A tyrosine carried on a helix, with loops rich in arginine and histidine nearby, marks the site considered here on an SCP domain-containing protein from Streptomyces. The target sequence, which may represent a single domain, is: MTWTGHIHGYGPWVGPPNSYHREGDRRPPHPDPPAPPSSDEDKVAIRILQRYREVVAEFPTSNLPPMMSGHWLLRRNQTSVERTWTDPAAALDWATKHFLDNPPMEREDGRRAYASLDTKRAYALDVLPVGVDVSWVYYNRSGNIASLNLVCCPNRHHPDLTCPLA

The binder is a helical miniprotein of 88 residues, and it starts as: GRFRRFIRRVRPSDKKDIRAALEFLKEAMLRFIKRKIKNPEETDAAEDFVEDQFDQFLRNLDDGDKEDIKDAIDQLLDFFAFFRRRLR

Predicted complex (target, then binder):
């Protein structure tokens, strides 16, 4: 199957490391709502559904780190026409500019080093044309987490999701 | 090849088995990098790239539903294809 679409930029996002947690803590637990309560007296199911609705209502506009699966990012409104491209190279130029403007901290122990920009660009150019999302996440020189995401639209596994700019 | 076929056989519902397989494959890729790349700076960069990509795959696997797990498996196959071409 051939993917055809465009790419949205999410970010740059910069924030303290404690704002970064598991993806599941920063989005609804599932695209579909939980099972409805079996009766008005099923207080656990009622509470679960209420919390689900609250998270779903807040998610599109909240200022959450965009380090998450691309179909979740397409459900948020934090992209724009100016950060939307059909050309993967143009999308990468945007990401590259912001990466260079907010560069990663230099390695001290080697294990937390960030891949070279050349490698990150080569991977993105290889996969964006076939609808694979790209996420660049790293510690910057201030010790904050920086995040840049290139998100394919439509998502190849959730093709019925509408474009966030539509 | 054989790595691609193995990944395609892993069921989306078997998160523990998928995680164990991914960790095993990550270690195999890191060992392969150490054998194939002689420049220490290139070795470090390649290892960091593998570590970062696998961390992202594991996050999707841990937090995702069935469709998210399918997406993570497909992304891993694309990453593996890229890795093979880069290291030949």

All structures and all gains or losses in binding described here are computed, and none has been checked by experiment. Substitutions always refer to the binder.

The first step, D44→E in helix 3, is predicted to bind worse than the starting design. Neither sequence can be placed reliably on the target, so no contact explains the cost of the longer acid.

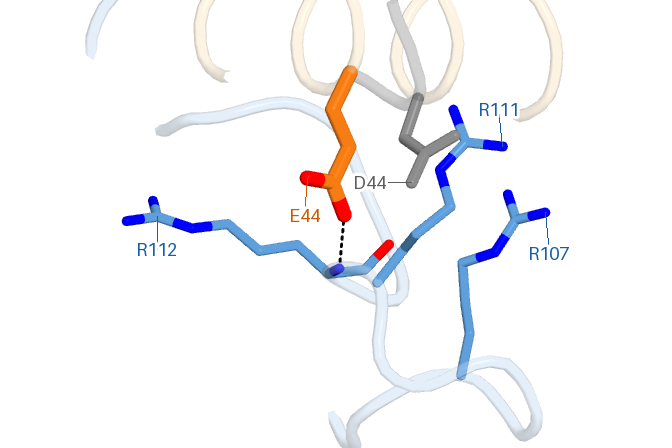
D44→E is shown with target R107, R111 and R112, with the old side chain gray, the new one orange and target residues blue. Only one of the repeated predictions is pictured each time, with dashes for its possible hydrogen bonds; a bond that most other predictions lack is treated as absent in the text.

D68→W, in helix 4, underperforms in silico. A large aromatic ring replaces a small charged group, but the binder's position remains uncertain.

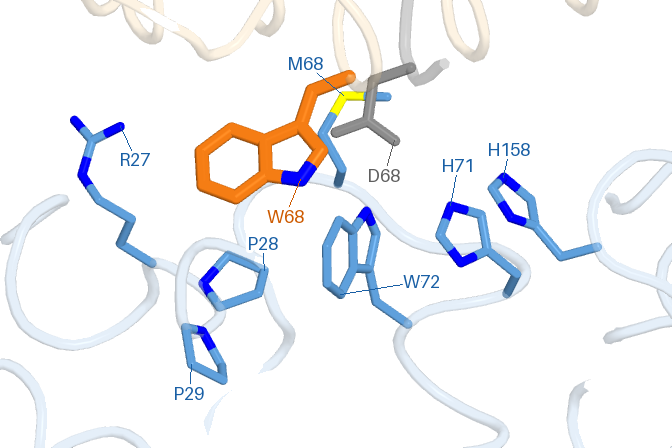
D68→W is shown with target residues including R27, M68, H71 and W72.

The combination D68→E + D74→E + F82→L is also predicted to bind worse. It lengthens two acids and removes a ring from helix 4, again without yielding an interface that can be interpreted.

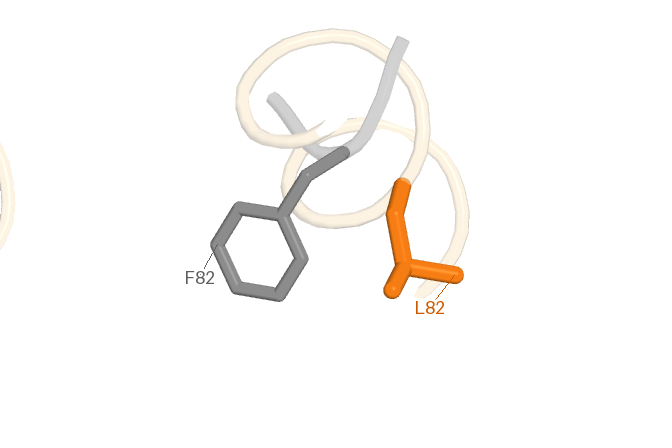
F82→L is shown with the old binder laid onto the new pose and no target residue close enough to draw.

With D44→L, the design underperforms the start in silico. A hydrophobic side chain here leaves the binding mode unresolved, as the longer acid does, and the starting sequence is retained.

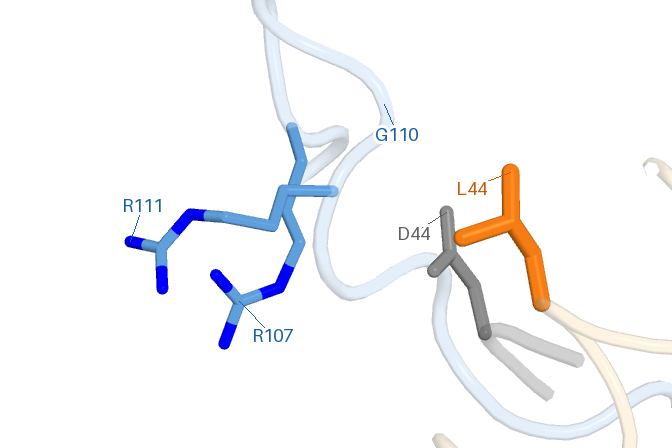
D44→L is shown with target R107, G110 and R111.

A45→D + Q56→Y + R59→T, all in helix 3, is predicted to bind better, and the binder now takes up a well-defined position. D45 forms a salt bridge with target R112 and hydrogen bonds with target S116 and T119, including the backbone of S116, none of which an alanine side chain could supply. Y56 rests against target S135, while T59 has no lasting partner. The aspartate is a plausible anchor, although this step cannot apportion credit. All three substitutions are carried forward.

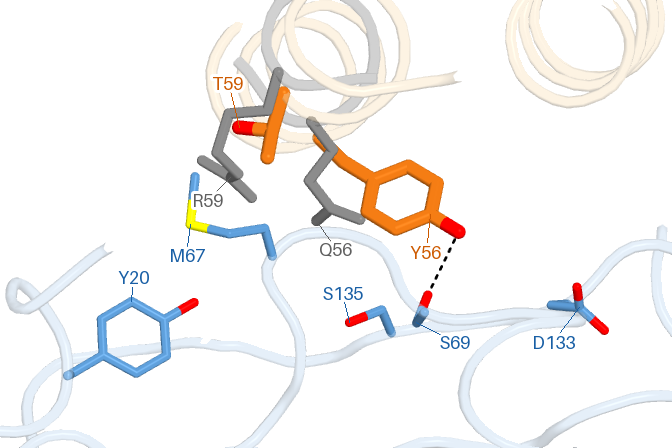
Q56→Y and R59→T are shown with target Y20, M67, S69, D133 and S135.

On this background, E67→H + D71→N + D74→Y underperforms in silico. Beforehand, binder E67 lies against target H158, and D71 and D74 against target H157, with D74 also making a hydrogen bond. Afterwards the complex is no longer well defined. Removing three acids probably weakens the match to these histidines, but the individual effects cannot be separated.

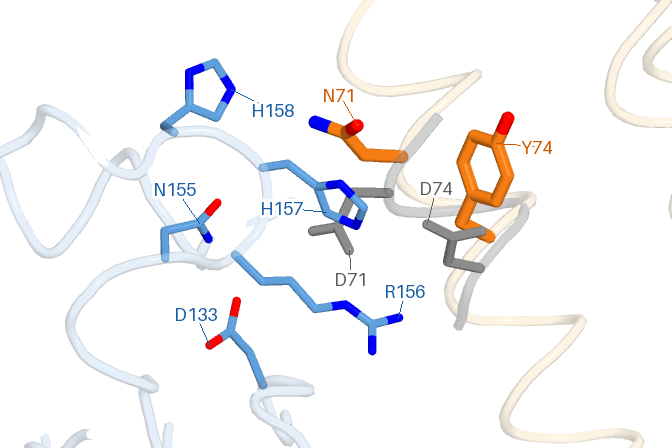
D71→N and D74→Y are shown with target residues including R156, H157 and H158.

F82→W, in helix 4, is predicted to bind better and is kept. The phenylalanine touches target A122, Y123 and D126, and the tryptophan touches Y123 and D126. Since no new partner appears, the contacts do not explain the gain, though the broader indole may cover this helical surface more effectively.

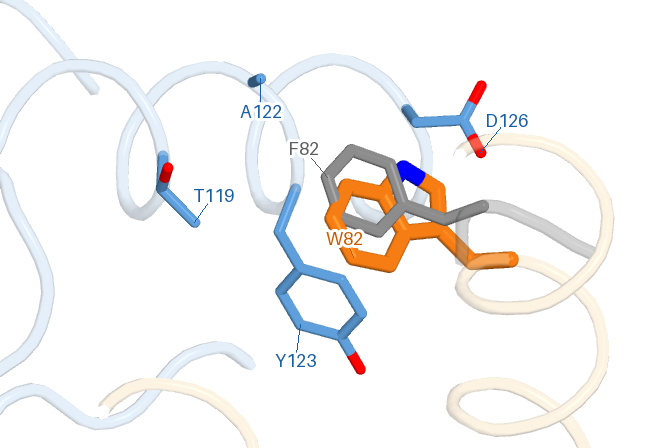
F82→W is shown with target T119, A122, Y123 and D126.

For D48→P + D52→A + G64→D, the prediction is far worse binding. In the best design so far, D48 touches target A115, D52 lies against target Y114 and hydrogen bonds to the A115 backbone, and loop residue G64 grazes target R27. The variant has no dependable placement. Proline may distort helix 3, and an alanine side chain cannot accept a hydrogen bond, so either could contribute.

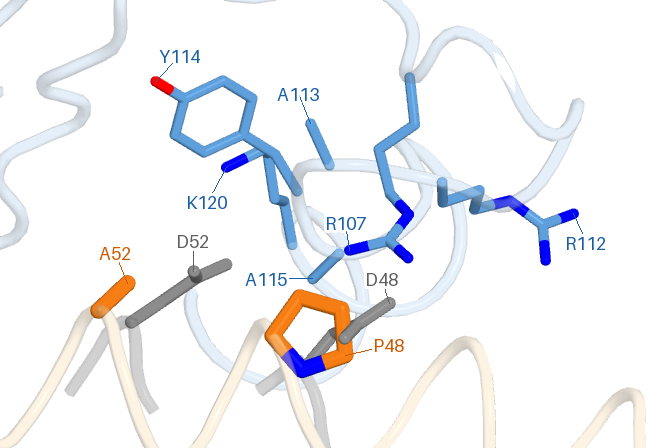
D48→P and D52→A are shown with target residues including R107, Y114, A115 and K120.

The single substitution F79→Y underperforms by a wide margin in silico. Both rings extend from helix 4 to meet target Y123, so the contacts alone leave the loss unexplained. One possibility is that the added hydroxyl is shielded from water without finding a hydrogen-bonding partner.

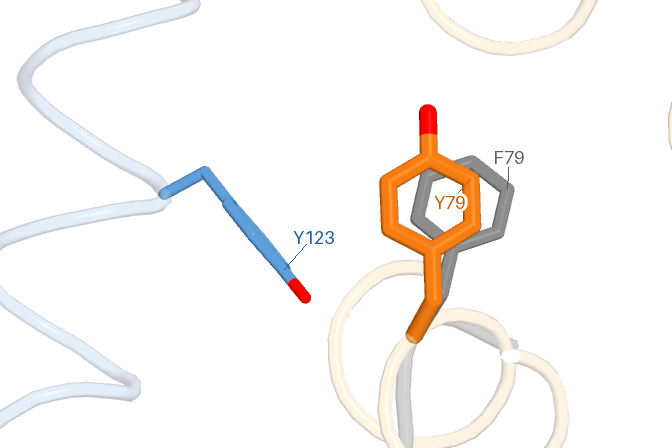
F79→Y is shown with target Y123.

D52→I + D71→S + F79→M is predicted to bind far worse. The original residues provide a hydrogen bond to the backbone of target A115, another to target H158, and ring packing against target Y123, respectively. The new ones cannot be located with confidence. Loss of the acid at 52 or the ring at 79 is a reasonable suspect, but neither is isolated.

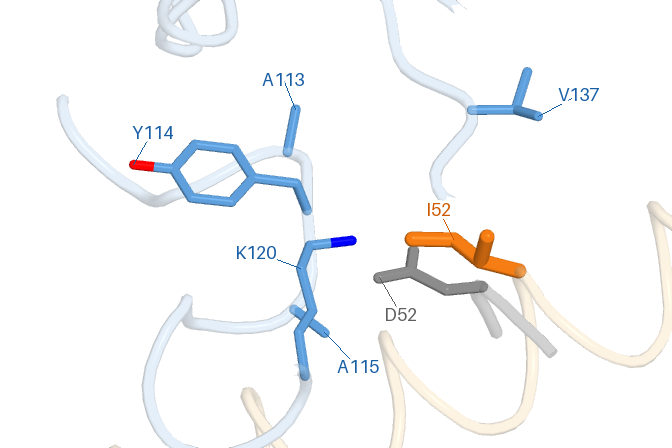
D52→I is shown with target residues including Y114, A115 and K120.

F49→I + D68→T + F79→I likewise underperforms heavily in silico, and the binding mode dissolves. Binder F49 had fitted against target A115, T119 and Y123, F79 had shared Y123, and D68 had formed a salt bridge with target R27. Smaller, β-branched isoleucines may fill the space around the tyrosine poorly, and threonine has no charge to offer the arginine.

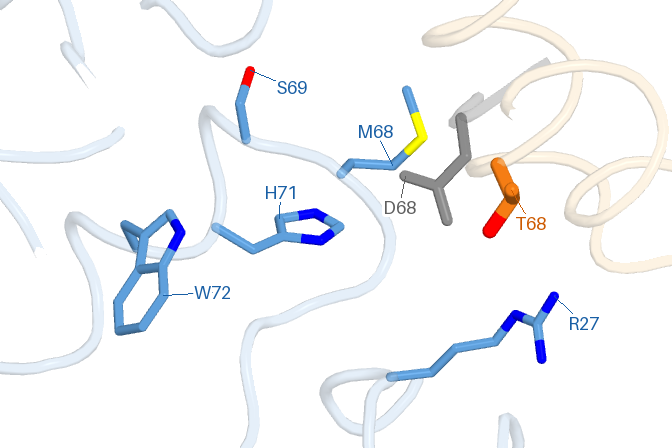
D68→T is shown with target R27, M68, S69, H71 and W72.

D45→L alone is predicted to bind far worse. Leucine resembles aspartate in shape but can reproduce neither the salt bridge to target R112 nor the hydrogen bonds to S116 and T119, and the binder loses its defined position. As nothing else changes, this step supports the inference that the polar network anchors helix 3.

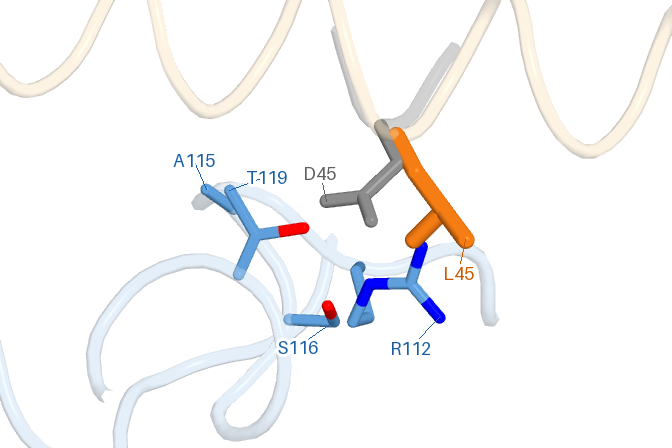
D45→L is shown laid onto the earlier design's pose, with target R112, A115, S116 and T119.

With F3→W + F49→W + N60→H, the design strongly underperforms in silico and cannot be placed reliably. F3, in helix 1, has no persistent target contact, and N60 only brushes target M68 and S69. F49 is the most engaged of the three, so crowding by an indole near target T119 and Y123 is a possible, though unproven, cause.

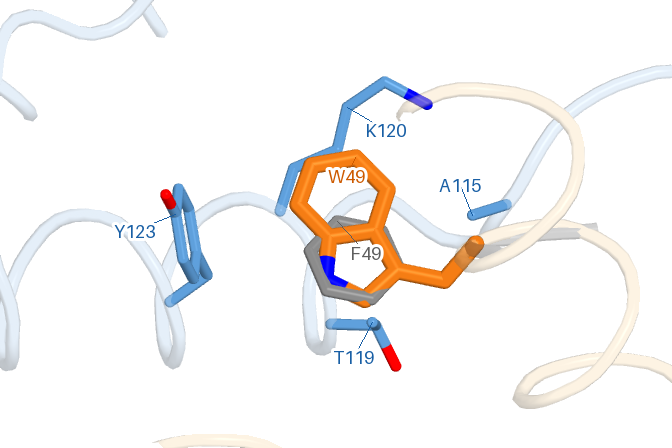
F49→W is shown with target A115, T119, K120 and Y123.

D52→E outperforms the best design so far in silico and is carried forward. Glutamate preserves the contact with target Y114 and the hydrogen bond to the A115 backbone, while adding packing against A115 and a salt bridge with K120. The extra methylene appears to provide the necessary reach. Elsewhere, binder Y56 gains a hydrogen bond to target S135, and binder D78 loses contact with target V132.

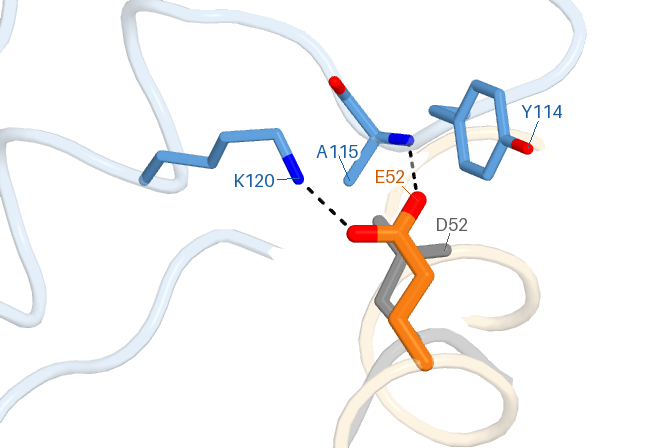
D52→E is shown with target Y114, A115 and K120.

The reversion W82→F is predicted to bind worse. Both rings touch target A122, Y123 and D126, but in this background the tryptophan also donates a hydrogen bond to D126, which phenylalanine cannot do. The binder shifts, and its R85 gains a salt bridge with D126 while its Y56 loses the hydrogen bond to target S135 and the contact with V137. Tryptophan stays, apparently helping to hold the wider interface in register.

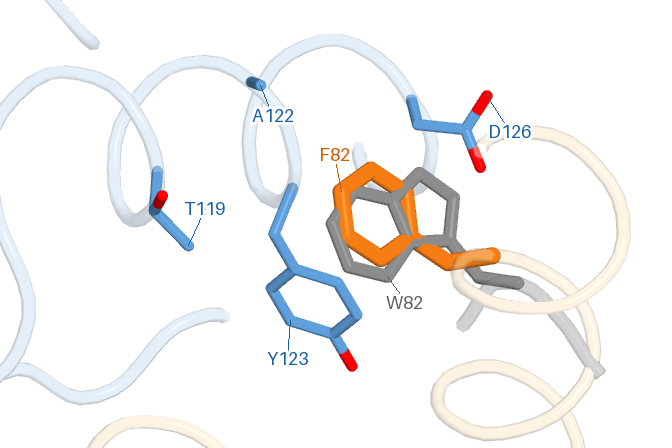
W82→F is shown with target T119, A122, Y123 and D126.

D48→E + D68→E + D71→I outperforms in silico and is adopted. E48 keeps the salt bridge to target R107 and moves its packing from A115 to Y114. Binder E68 exchanges the salt bridge with target R27 for hydrogen bonds to target H71 and W72 and contact with target M68. Binder I71 lies against target H157, as the aspartate does, suggesting that charge is dispensable there. No substitution can be credited alone, and D68→E also occurs in an earlier combination that underperforms.

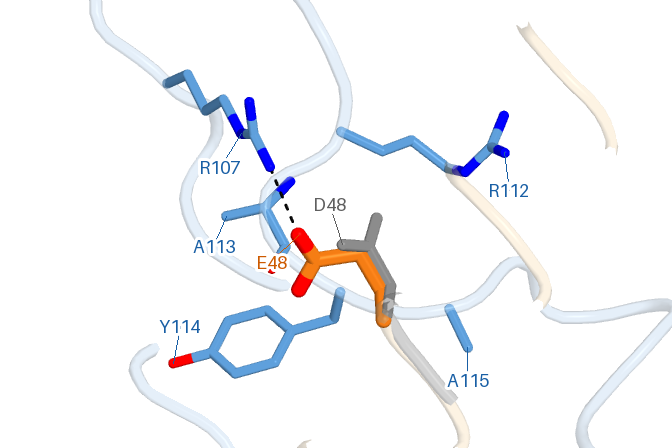
D48→E is shown with target residues including R107, Y114 and A115.

The best design overall thus carries A45→D + D48→E + D52→E + Q56→Y + R59→T + D68→E + D71→I + F82→W. It has a confidently modelled interface and is predicted to bind far better than the start. Its sequence is: GRFRRFIRRVRPSDKKDIRAALEFLKEAMLRFIKRKIKNPEETDDAEEFVEEQFDYFLTNLDDGDKEEIKIAIDQLLDFFAWFRRRLR

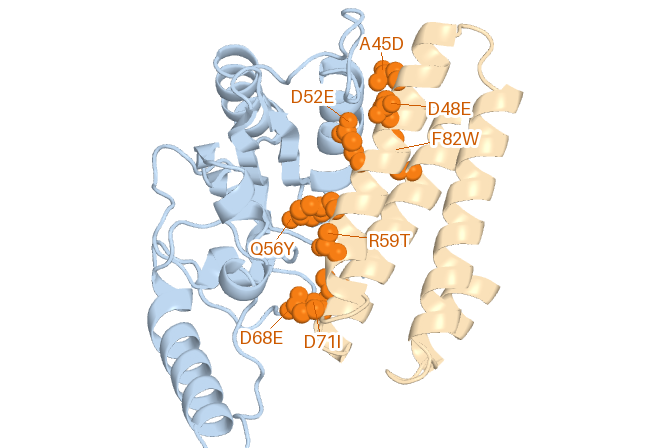
The final complex is shown with the target pale blue, the binder pale orange and side chains that differ from the start as orange spheres.

The predictions favor a binder that meets this target with acids surrounding an aromatic patch. On binder helix 3, aspartate at 45 engages target R112, S116 and T119, and glutamate at 52 reaches both the A115 backbone and K120. Acids at 44 and 48 pair with target R111 and R107, and tyrosine at 56 covers target M68, S135 and V137, although their separate contributions are less certain. Around target Y123, the preferred binder residues are phenylalanine at 49 and 79 and tryptophan at 82. Helix 4 completes the modelled interface with glutamate at 68 facing target H71 and W72, isoleucine at 71 against H157, and acids at 67, 74 and 78 along the target's R156 to H158 loop. The clearest things to avoid are leucine in place of the acid at 45 and a hydroxyl on the ring at 79. Combined substitutions also argue, less directly, against proline in helix 3, resizing the ring at 49, and stripping the acid from 52 or several acids from helix 4.